User: The target is a transcription antitermination protein from Halobacteriales, and the binder is a nanobody, numbered sequentially along its chain.
Target sequence: MNAADFLDGIRQEQQTELSRLGSSKSLYADTEGEMEEDAVLAAVADVFYHADSIFEDWADDADGAAADLLADAADLAGEQYGTVAGELDDHEPGDPSPLAEYLQGLDTDPERVAGVLGWALVVDNKIGQAVGFFVGQASPGTASTFRDVRGTVESLVDDAPDVLVDVCDSSDDEELAHDAAVGTVQAAYDDYFDTLEDLGVNPKPVC
Starting binder sequence: QVQLVESGGGLVQPGRSLRLSCAASGYTVSSRTNAWYRQAPGKQRELVASIYFDGRTNYADSVKGRFTISRDNGKNTVYLQMNSLKPEDTAVYYCNVEPYDYWGQGTQVTVSS

Backbone model:
């Protein structure tokens, strides 16, 4: 397994899904059509809140390089939750999203490290759209905050593939890792698809 | 290249059944979300049923309990079993795969006495 080839393969296979998850329609779906500053903040805070809990549990179960990455991911999620929720007066986290529920079902270290990669790819795209939203709202301080948040998430995209090289001992492990990364992106995309259909918005650019 | 070919439409009486097929090529049906849509004359295309990559299914309220989406991974084919058909089910039915933007000619379903 080559770390860069694994990452590039996931990005190429999932490029359309990831692009749409970074679109204004994705933010519209995440806010259930609200498209207001507090709704965007709450939606992003929830992403980090649930990831923090999941990654902490995984880190407790893992060993070696996997445990180190999962602990770093948990610390990142907890810190970024505090940063984003700190912009809100009173935040009550919602129920786990379909993305969070999919992650909760991953069991092995190859699956979980790949789940962190898939999560980071999804969140990187969503935060990129949030930056654009706050620029459009003339909120440069919040846009700058979200650029910083995005940069920390990108560190997981950079680090997770190297850890996968260490934790995958067989072609079966590599297949589990591939399926978990793809499945994580697909779970997020399916939620995007379902939510937009429920809101009466076409998830594709065709009539 | 992704290709989707719908078949199995026809003229049937109310209360009867039809099974639509969608032969897929260029991707593996179990790796993506597949869906059936329909478009009645003068109406917007609407989602009828989805089968997600993990096997979960979802249905429009108007067809719940009457329609079943399924897939056969060995034949790379998606199905829509349509039971207890009503005149309001009359439409052109299209299969689709997320996230791609391909629409074929569809298959006509007409439910009439």
């Amino acid at each position: 397994m080559n770390a860069a080839d694994f990452l590039d393969g996931i990005r190429q296979e999932q490029q359309t899904e990831l692009s749409r998850l970074g679109s204004s329609k994705s933010l519209y779906a995440d806010t259930e059509g609200e498209m207001e500053e507090d709704a965007v903040l709450a939606a992003v805070a929830d992403v980090f809140y649930h990831a923090d809990s999941i990654f902490e549990d995984w880190a407790d179960d893992a060993d070696g390089a996997a445990a180190d990455l999962l602990a770093d991911a948990a610390d990142l999620a907890g810190e970024q939750y505090g940063t984003v929720a700190g912009e809100l007066d009173d935040h009550e986290p919602g129920d786990p999203s379909p993305l969070a529920e999919y992650l909760q079902g991953l069991d092995t270290d190859p699956e979980r490290v790949a789940g962190v990669l898939g999560w980071a790819l999804v969140v990187d795209n969503k935060i990129g759209q949030a930056v654009g939203f706050f620029v459009g709202q003339a909120s440069p301080g919040t846009a700058s905050t979200f650029r910083d948040v995005r940069g920390t998430v990108e560190s997981l995209v950079d680090d997770a593939p190297d850890v996968l090289v260490d934790v995958c001992d067989s072609s079966d492990d590599e297949e589990l890792a591939h399926d978990a990364a793809v499945g994580t992106v697909q779970a997020a995309y399916d939620d995007y698809f379902d939510t937009l259909e429920d809101l009466g918005v076409n998830p594709k650019p065709v009539c | 290249q992704v290709q989707l070919v719908e078949s199995g439409g026809g003229l049937v009486q109310p209360g009867r059944s039809l099974r639509l097929s969608c032969a897929a090529s260029g991707y593996t049906v179990s790796s993506r979300t597949n869906a059936w849509y329909r478009q009645a004359p003068g109406k917007q295309r609407e989602l009828v049923a989805s089968i997600y990559f993990d096997g979960r299914t979802n249905y429009a309220d108007s067809v719940k309990g009457r329609f079943t989406i399924s897939r056969d991974n060995g034949k790379n084919t998606v199905y829509l079993q349509m039971n207890s058909l009503k005149p309001e089910d009359t439409a052109v039915y299209y299969c689709n795969v997320e996230p791609y933007d391909y629409w074929g000619q569809g298959t006509q379903v007409t439910v009439s006495s």
Structures and binding changes alike are computed by a structure prediction model; nothing here is measured. The first mutant is Arg32Lys+Pro99Asn, one edit in CDR1 and one in CDR3. How does it fare?

Reply: This mutant is expected to hurt binding, so the starting design stays the incumbent. There, the binder's Arg32 hydrogen-bonds to the backbone of the target's Glu13 and forms a salt bridge with Glu17. Pro99 rests against the target's Thr16, Glu17 and Tyr189, and its backbone hydrogen-bonds to Arg20. The mutant has no trustworthy predicted placement, so its new contacts can't be read. Lysine keeps the positive charge of arginine, so charge alone doesn't explain the drop, and the two edits can't be separated.

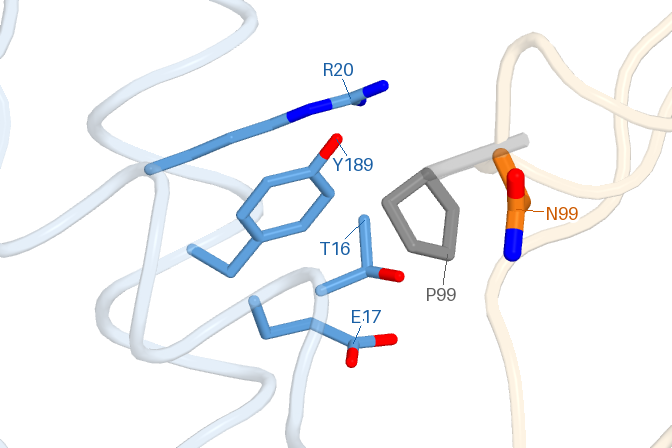
Close-up of Pro99Asn, with the old side chain gray, the new one orange, and the target's Thr16, Glu17, Arg20 and Tyr189 blue. These views use one predicted model apiece and draw its polar contacts as dashes; the text counts only contacts that most of the models share.

User: What about Tyr52Phe+Phe53Tyr+Pro99Ser? That trades an aromatic pair in CDR2 and puts a small polar residue in CDR3.

Reply: It is also expected to hurt, and the starting design remains the incumbent. Tyr52 lies against the target's Asp190 and Asp194 and hydrogen-bonds to Asp194. Phe53 sits among Tyr102, Gly183 and Gln186. Phenylalanine at 52 has no hydroxyl for that hydrogen bond, while tyrosine at 53 brings a polar group to a spot filled by a plain aromatic ring. Either could contribute, as could the loss of Pro99, but the model doesn't settle on a pose that would show which.

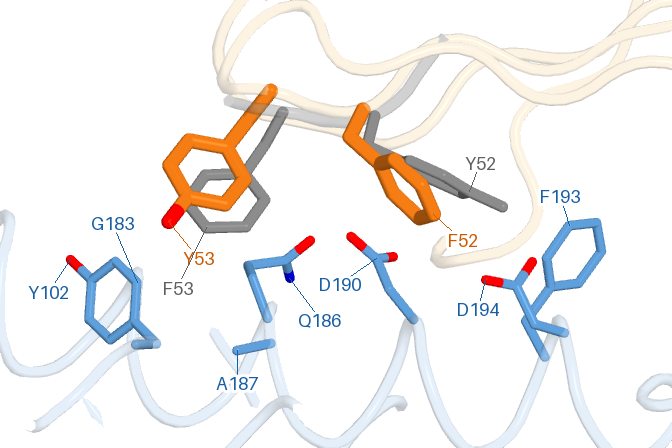
Close-up of Tyr52Phe and Phe53Tyr, laid onto the earlier design's pose, near the target's Tyr102, Gly183, Gln186, Ala187, Asp190, Phe193 and Asp194.

User: Now Tyr52Phe+Glu98Arg+Tyr100Ile, again on the starting design. Position 98 in CDR3 goes from negative to positive.

Reply: This mutant is expected to help, and it becomes the incumbent with all three edits. Glu98 had a salt bridge with the target's Lys204, a hydrogen bond to Tyr189 and contact with Phe193. Arg98 keeps the Phe193 contact and forms salt bridges with Asp190 and Asp194 instead. Those two acids probably favor a positive partner, though the edits came together and none can claim the gain.

There are costs too. Phe52 now touches only Asp190, Ile100 has no steady contact, and the binder's Leu47 and Asn96 lose theirs. The binder's Asp101 picks up a salt bridge with Lys204.

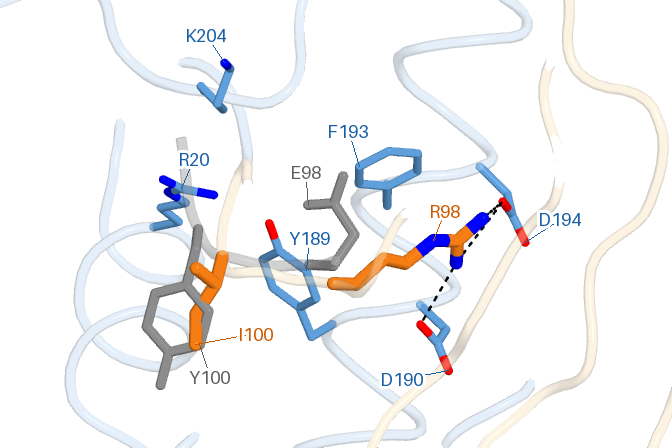
Close-up of Glu98Arg and Tyr100Ile, with the target's Arg20, Tyr189, Asp190, Phe193, Asp194 and Lys204.

User: With Arg98 in place, how does Pro99Asn do on its own?

Reply: It is expected to help by a large margin, and Asn99 is carried forward. The side chain at 99 actually touches less than before, only the target's Thr16. The new contacts are next door: the backbone of Arg98 hydrogen-bonds to Arg20 and Tyr189, and the binder's Asp101 forms a salt bridge with Arg20. So the benefit probably comes from how the loop settles, more than from the asparagine side chain itself.

The same edit was part of the losing first mutant, but there it came with Arg32Lys and without Arg98. The predictions don't say which difference matters.

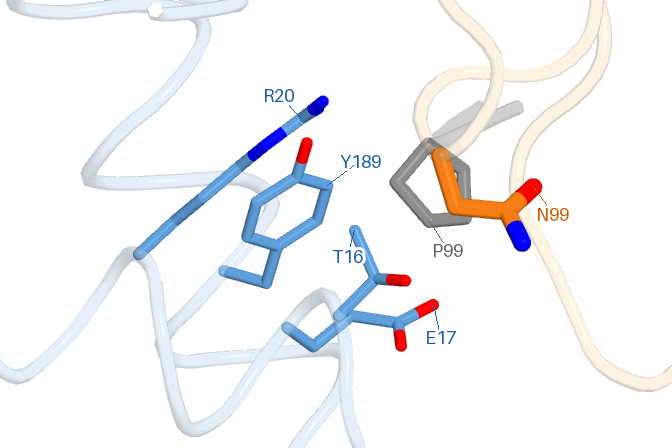
Close-up of Pro99Asn in the design carrying Arg98, with the target's Thr16, Glu17, Arg20 and Tyr189.

User: Next is Arg98His, a single edit. Can histidine stand in for arginine?

Reply: It is expected to hurt badly, so Arg98 stays in the incumbent. Arg98 pairs with the target's Asp190 and Asp194, lies against Tyr189 and Phe193, and hydrogen-bonds through its backbone to Arg20 and Tyr189. Histidine is smaller and mostly uncharged at neutral pH, so it is likely a weak partner for two acids. With His98, the model no longer places the binder with any confidence.

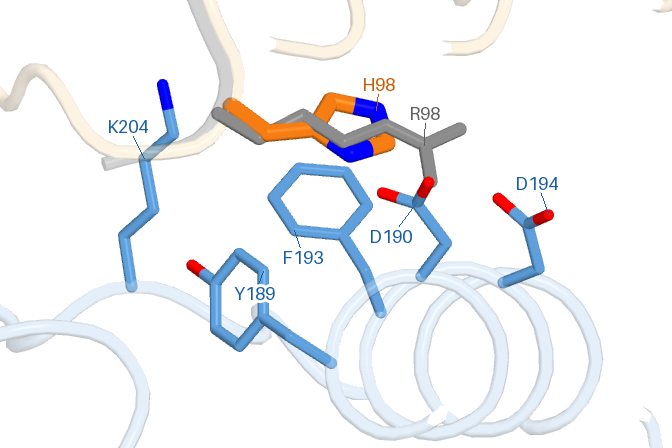
Close-up of Arg98His, with the target's Tyr189, Asp190, Phe193, Asp194 and Lys204.

User: Try Ser31Arg+Thr33Lys+Phe53Ile: two positive charges in CDR1 and a smaller hydrophobic side chain in CDR2.

Reply: A large loss is expected, and the incumbent is unchanged. Ser31 makes only light contact with the target's Glu13, Val182 and Gln186. Thr33 hydrogen-bonds to Asp190, and Phe53 fills a spot lined by Tyr102, Gly183, Gln186 and Ala187. Isoleucine is hydrophobic but not aromatic, so it may fill that spot less well. The added charges might seem to suit nearby acids, yet the combination fails, and the share of each edit is unknown.

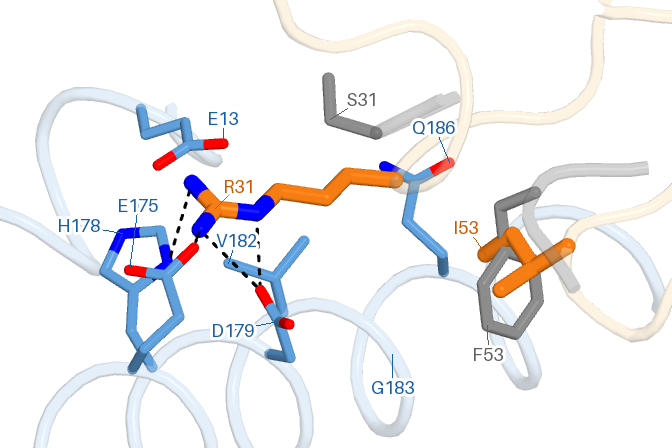
Close-up of Ser31Arg and Phe53Ile, with target residues including Glu13, Glu175, Asp179, Val182, Gly183 and Gln186.

User: And Phe53Ser+Asn99Gln?

Reply: This one is expected to hurt severely as well; the incumbent stands. Serine is small and polar, so it probably leaves most of the space Phe53 occupies beside the target's Tyr102, Gly183, Gln186 and Ala187 unfilled. Glutamine is a slightly longer relative of Asn99, which touches only Thr16. Phe53 has more contact to lose, but with both edits present that remains a suspicion.

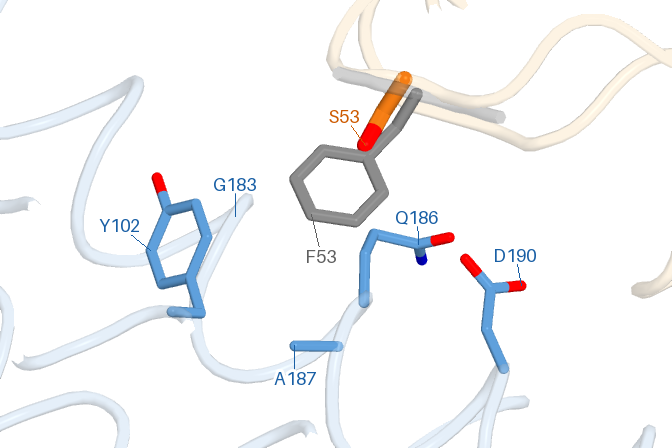
Close-up of Phe53Ser, with the target's Tyr102, Gly183, Gln186, Ala187 and Asp190.

User: What does Ser31Leu+Phe53Ala+Val97Tyr do?

Reply: It is expected to be far worse than the incumbent, which is kept. Alanine at 53 is hydrophobic but much smaller than phenylalanine, so it likely gives up most of the contact there. Val97, in CDR3, hydrogen-bonds to the target's Lys204 through its backbone, and a bulky tyrosine might disturb that. Ser31 had little contact to lose. The three effects can't be pulled apart.

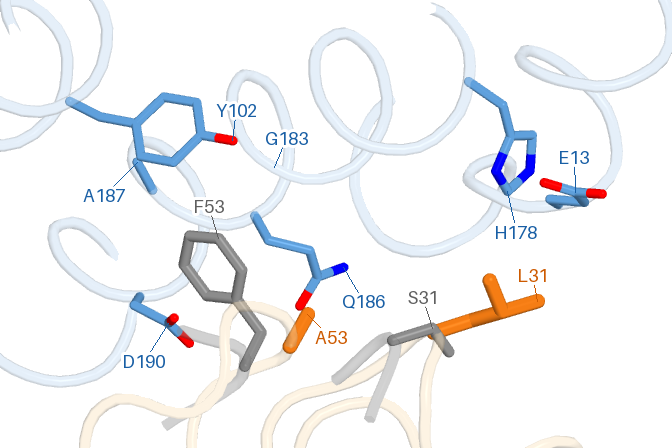
Close-up of Ser31Leu and Phe53Ala, with the target's Glu13, Tyr102, His178, Gly183, Gln186, Ala187 and Asp190.

User: Consider Arg32Tyr+Arg98Lys. One arginine becomes aromatic, the other keeps its charge.

Reply: Binding is expected to suffer heavily, so both arginines stay. In the incumbent, Arg32 holds the target's Glu17 by a salt bridge, hydrogen-bonds to the backbone of Glu13 and touches Gln186. Tyrosine can't supply the positive charge that Glu17 is paired with, which is a likely part of the loss. Whether Lys98 would be tolerated alone is left open.

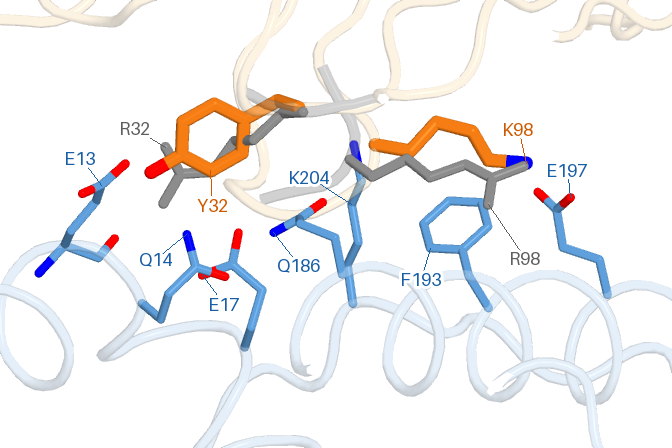
Close-up of Arg32Tyr and Arg98Lys, laid onto the earlier design's pose, with target residues including Glu13, Glu17, Gln186, Phe193 and Glu197.

User: Thr33Val is a single edit, and the two side chains are nearly the same size. Does it matter?

Reply: Yes: it is expected to hurt by a wide margin, and Thr33 remains. The binder's Thr33 hydrogen-bonds to the target's Asp190. Valine matches its size but has no hydroxyl, so the loss most likely reflects missing polarity. Because nothing else changes, this result belongs to position 33 alone.

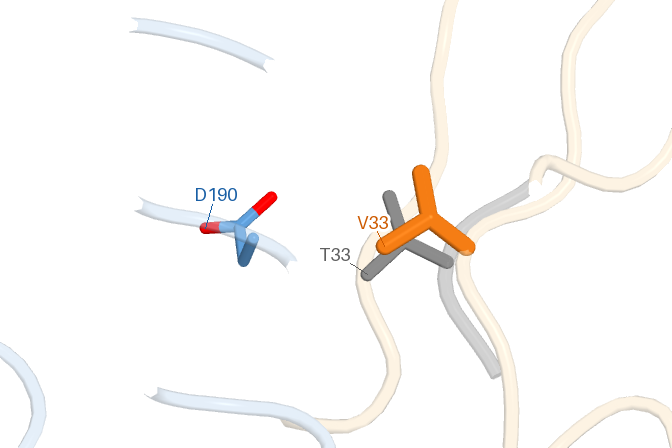
Close-up of Thr33Val beside the target's Asp190.

User: Then Ser31Gly+Thr33Ile+Asn96Arg?

Reply: Another steep drop is expected, with no change of incumbent. Isoleucine, like valine, can't replace the hydrogen bond from Thr33 to Asp190. Asn96, in CDR3, hydrogen-bonds to the target's Lys204, and an arginine there would set one positive charge near another. Both changes look unfavorable, but the mutant doesn't show how much each costs.

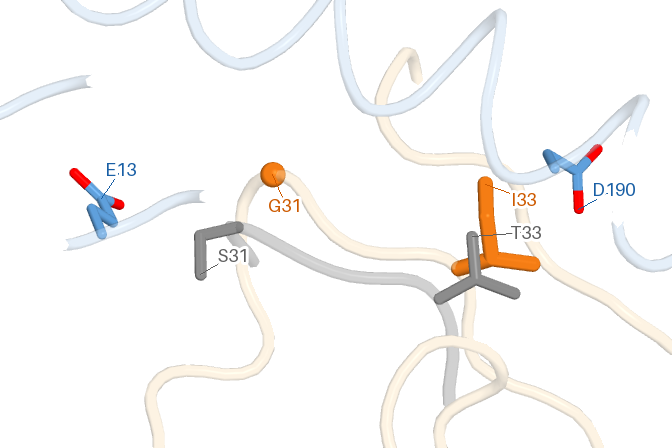
Close-up of Ser31Gly and Thr33Ile, with the target's Glu13 and Asp190.

User: How about Arg32Gln+Asn99Phe+Ile100Val, covering CDR1 and the middle of CDR3?

Reply: It is expected to hurt strongly, and the incumbent holds. Glutamine is polar but uncharged, so it can't keep the salt bridge from Arg32 to the target's Glu17. Phenylalanine is far bulkier than the Asn99 that rests on Thr16. Ile100 reaches Lys204 through a backbone hydrogen bond, and valine is a close relative, so that edit looks the mildest of the three. None is tested separately.

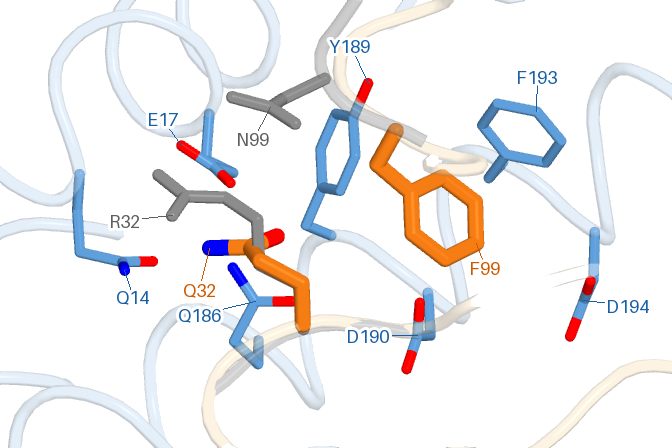
Close-up of Arg32Gln and Asn99Phe, laid onto the earlier design's pose, with target residues including Glu17, Gln186, Tyr189, Asp190 and Asp194.

User: Ser31Arg+Arg98Ile adds a positive charge in CDR1 and removes one in CDR3. Does that balance out?

Reply: No, it is expected to be much worse, and the incumbent stays. Isoleucine might still touch the target's Tyr189 and Phe193, but it has no charge to offer Asp190 and Asp194. An arginine at 31 evidently doesn't make up for that, though its own effect is hidden by the paired edit.

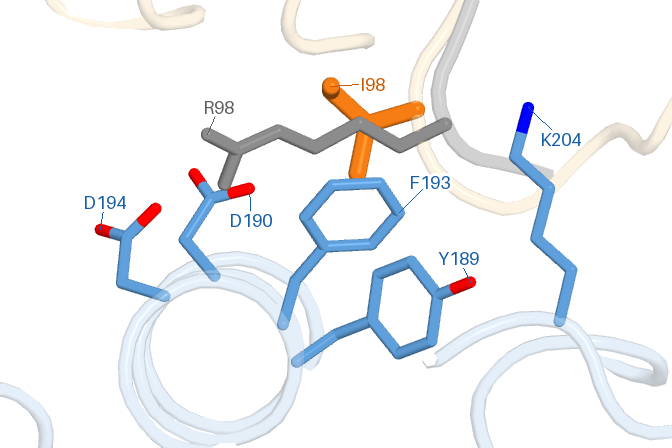
Close-up of Arg98Ile, laid onto the earlier design's pose, with the target's Tyr189, Asp190, Phe193, Asp194 and Lys204.

User: Phe52Tyr+Ile100Trp restores the original tyrosine in CDR2 and puts a large aromatic in CDR3. What happens?

Reply: This mutant is expected to help, and it becomes the new incumbent. Tyr52 again touches both Asp190 and Asp194 of the target and regains its hydrogen bond to Asp194, a plausible source of some of the gain. Trp100 keeps the same backbone hydrogen bond to Lys204 that Ile100 had, so the contacts don't show what its side chain adds.

Elsewhere, the binder's Arg32 gains a salt bridge with Glu13, and its framework Tyr37 hydrogen-bonds to Glu197. The edits came as a pair, so credit is shared.

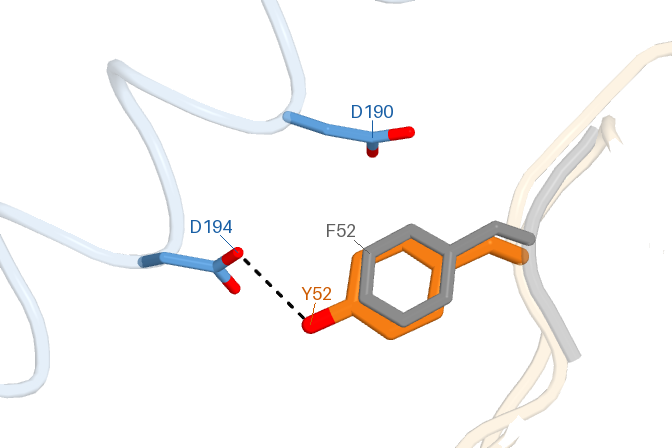
Close-up of Phe52Tyr, with the target's Asp190 and Asp194.

User: On this incumbent, what about Arg98Leu alone?

Reply: It is expected to hurt greatly, so Arg98 is retained. Leucine is hydrophobic and could suit Phe193, but it can't form salt bridges with Asp190 and Asp194. As with histidine, a single change here is enough to cost the model its confident pose, which points to the charge as the likely key.

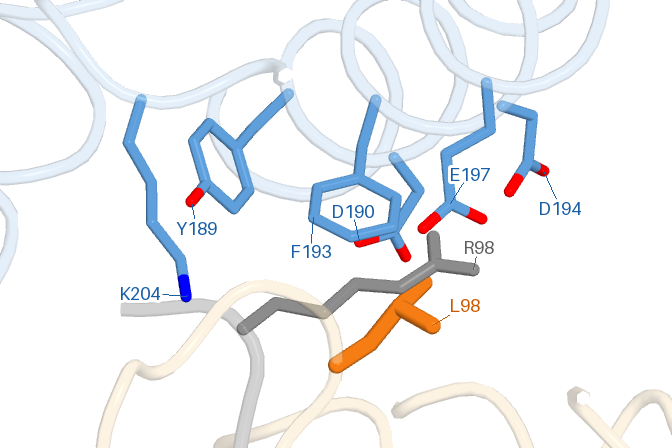
Close-up of Arg98Leu, with target residues including Tyr189, Asp190, Phe193, Asp194 and Lys204.

User: And Thr33Ser+Phe53Ile?

Reply: That is expected to be far worse, and the incumbent is kept. Serine retains a hydroxyl, so it could in principle still hydrogen-bond to the target's Asp190. That makes the loss of the aromatic ring at 53 a reasonable suspect, but the pairing prevents a firm answer.

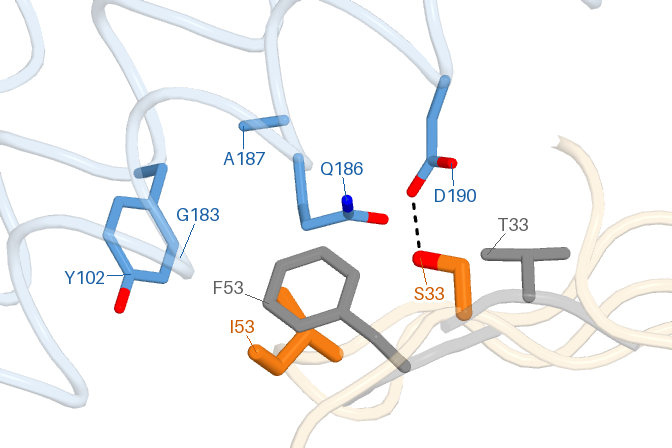
Close-up of Thr33Ser and Phe53Ile, with the target's Tyr102, Gly183, Gln186, Ala187 and Asp190.

User: Which design ends up best overall, and what does this target want from a binder?

Reply: The best is the incumbent from Phe52Tyr+Ile100Trp. Relative to the start it carries Glu98Arg+Pro99Asn+Tyr100Trp, and its predicted binding is far better.
Final binder sequence: QVQLVESGGGLVQPGRSLRLSCAASGYTVSSRTNAWYRQAPGKQRELVASIYFDGRTNYADSVKGRFTISRDNGKNTVYLQMNSLKPEDTAVYYCNVRNWDYWGQGTQVTVSS

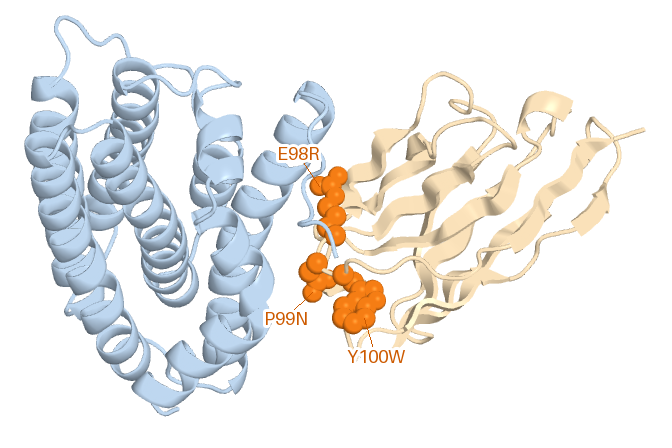
The whole final complex, with the target pale blue, the binder pale orange, and the side chains that differ from the start as orange spheres.

User: Which lessons carry over?

Reply: The predictions favor a binder that answers the target's acidic helices with well-placed positive and polar groups. Position 98 is the clearest case: arginine faces Asp190 and Asp194, and histidine or leucine alone is expected to ruin binding. Isoleucine and lysine also fail, but in company with other edits. Position 33 needs a hydrogen-bonding side chain for Asp190, since valine alone fails; serine is unresolved.

Other positions carry more doubt. Arg32 pairs with Glu13 and Glu17, and every mutant replacing it loses, always alongside other edits. Phe53 follows the same pattern: tyrosine, isoleucine, serine and alanine all appear in losing combinations, so a plain aromatic ring is the safer choice. Tyr52 suits the two aspartates, although phenylalanine also appears in one winning mutant.

At 99, asparagine is strongly favored once Arg98 is present, while glutamine and phenylalanine appear only in losing mixtures. Tryptophan at 100 comes with a gain that its contacts don't explain. Near Lys204, Asn96 offers a polar contact, and adding positive charge there looks unwise. Above all, avoid trading away the charge at 98 or the hydroxyl at 33, because those are the losses that single edits isolate.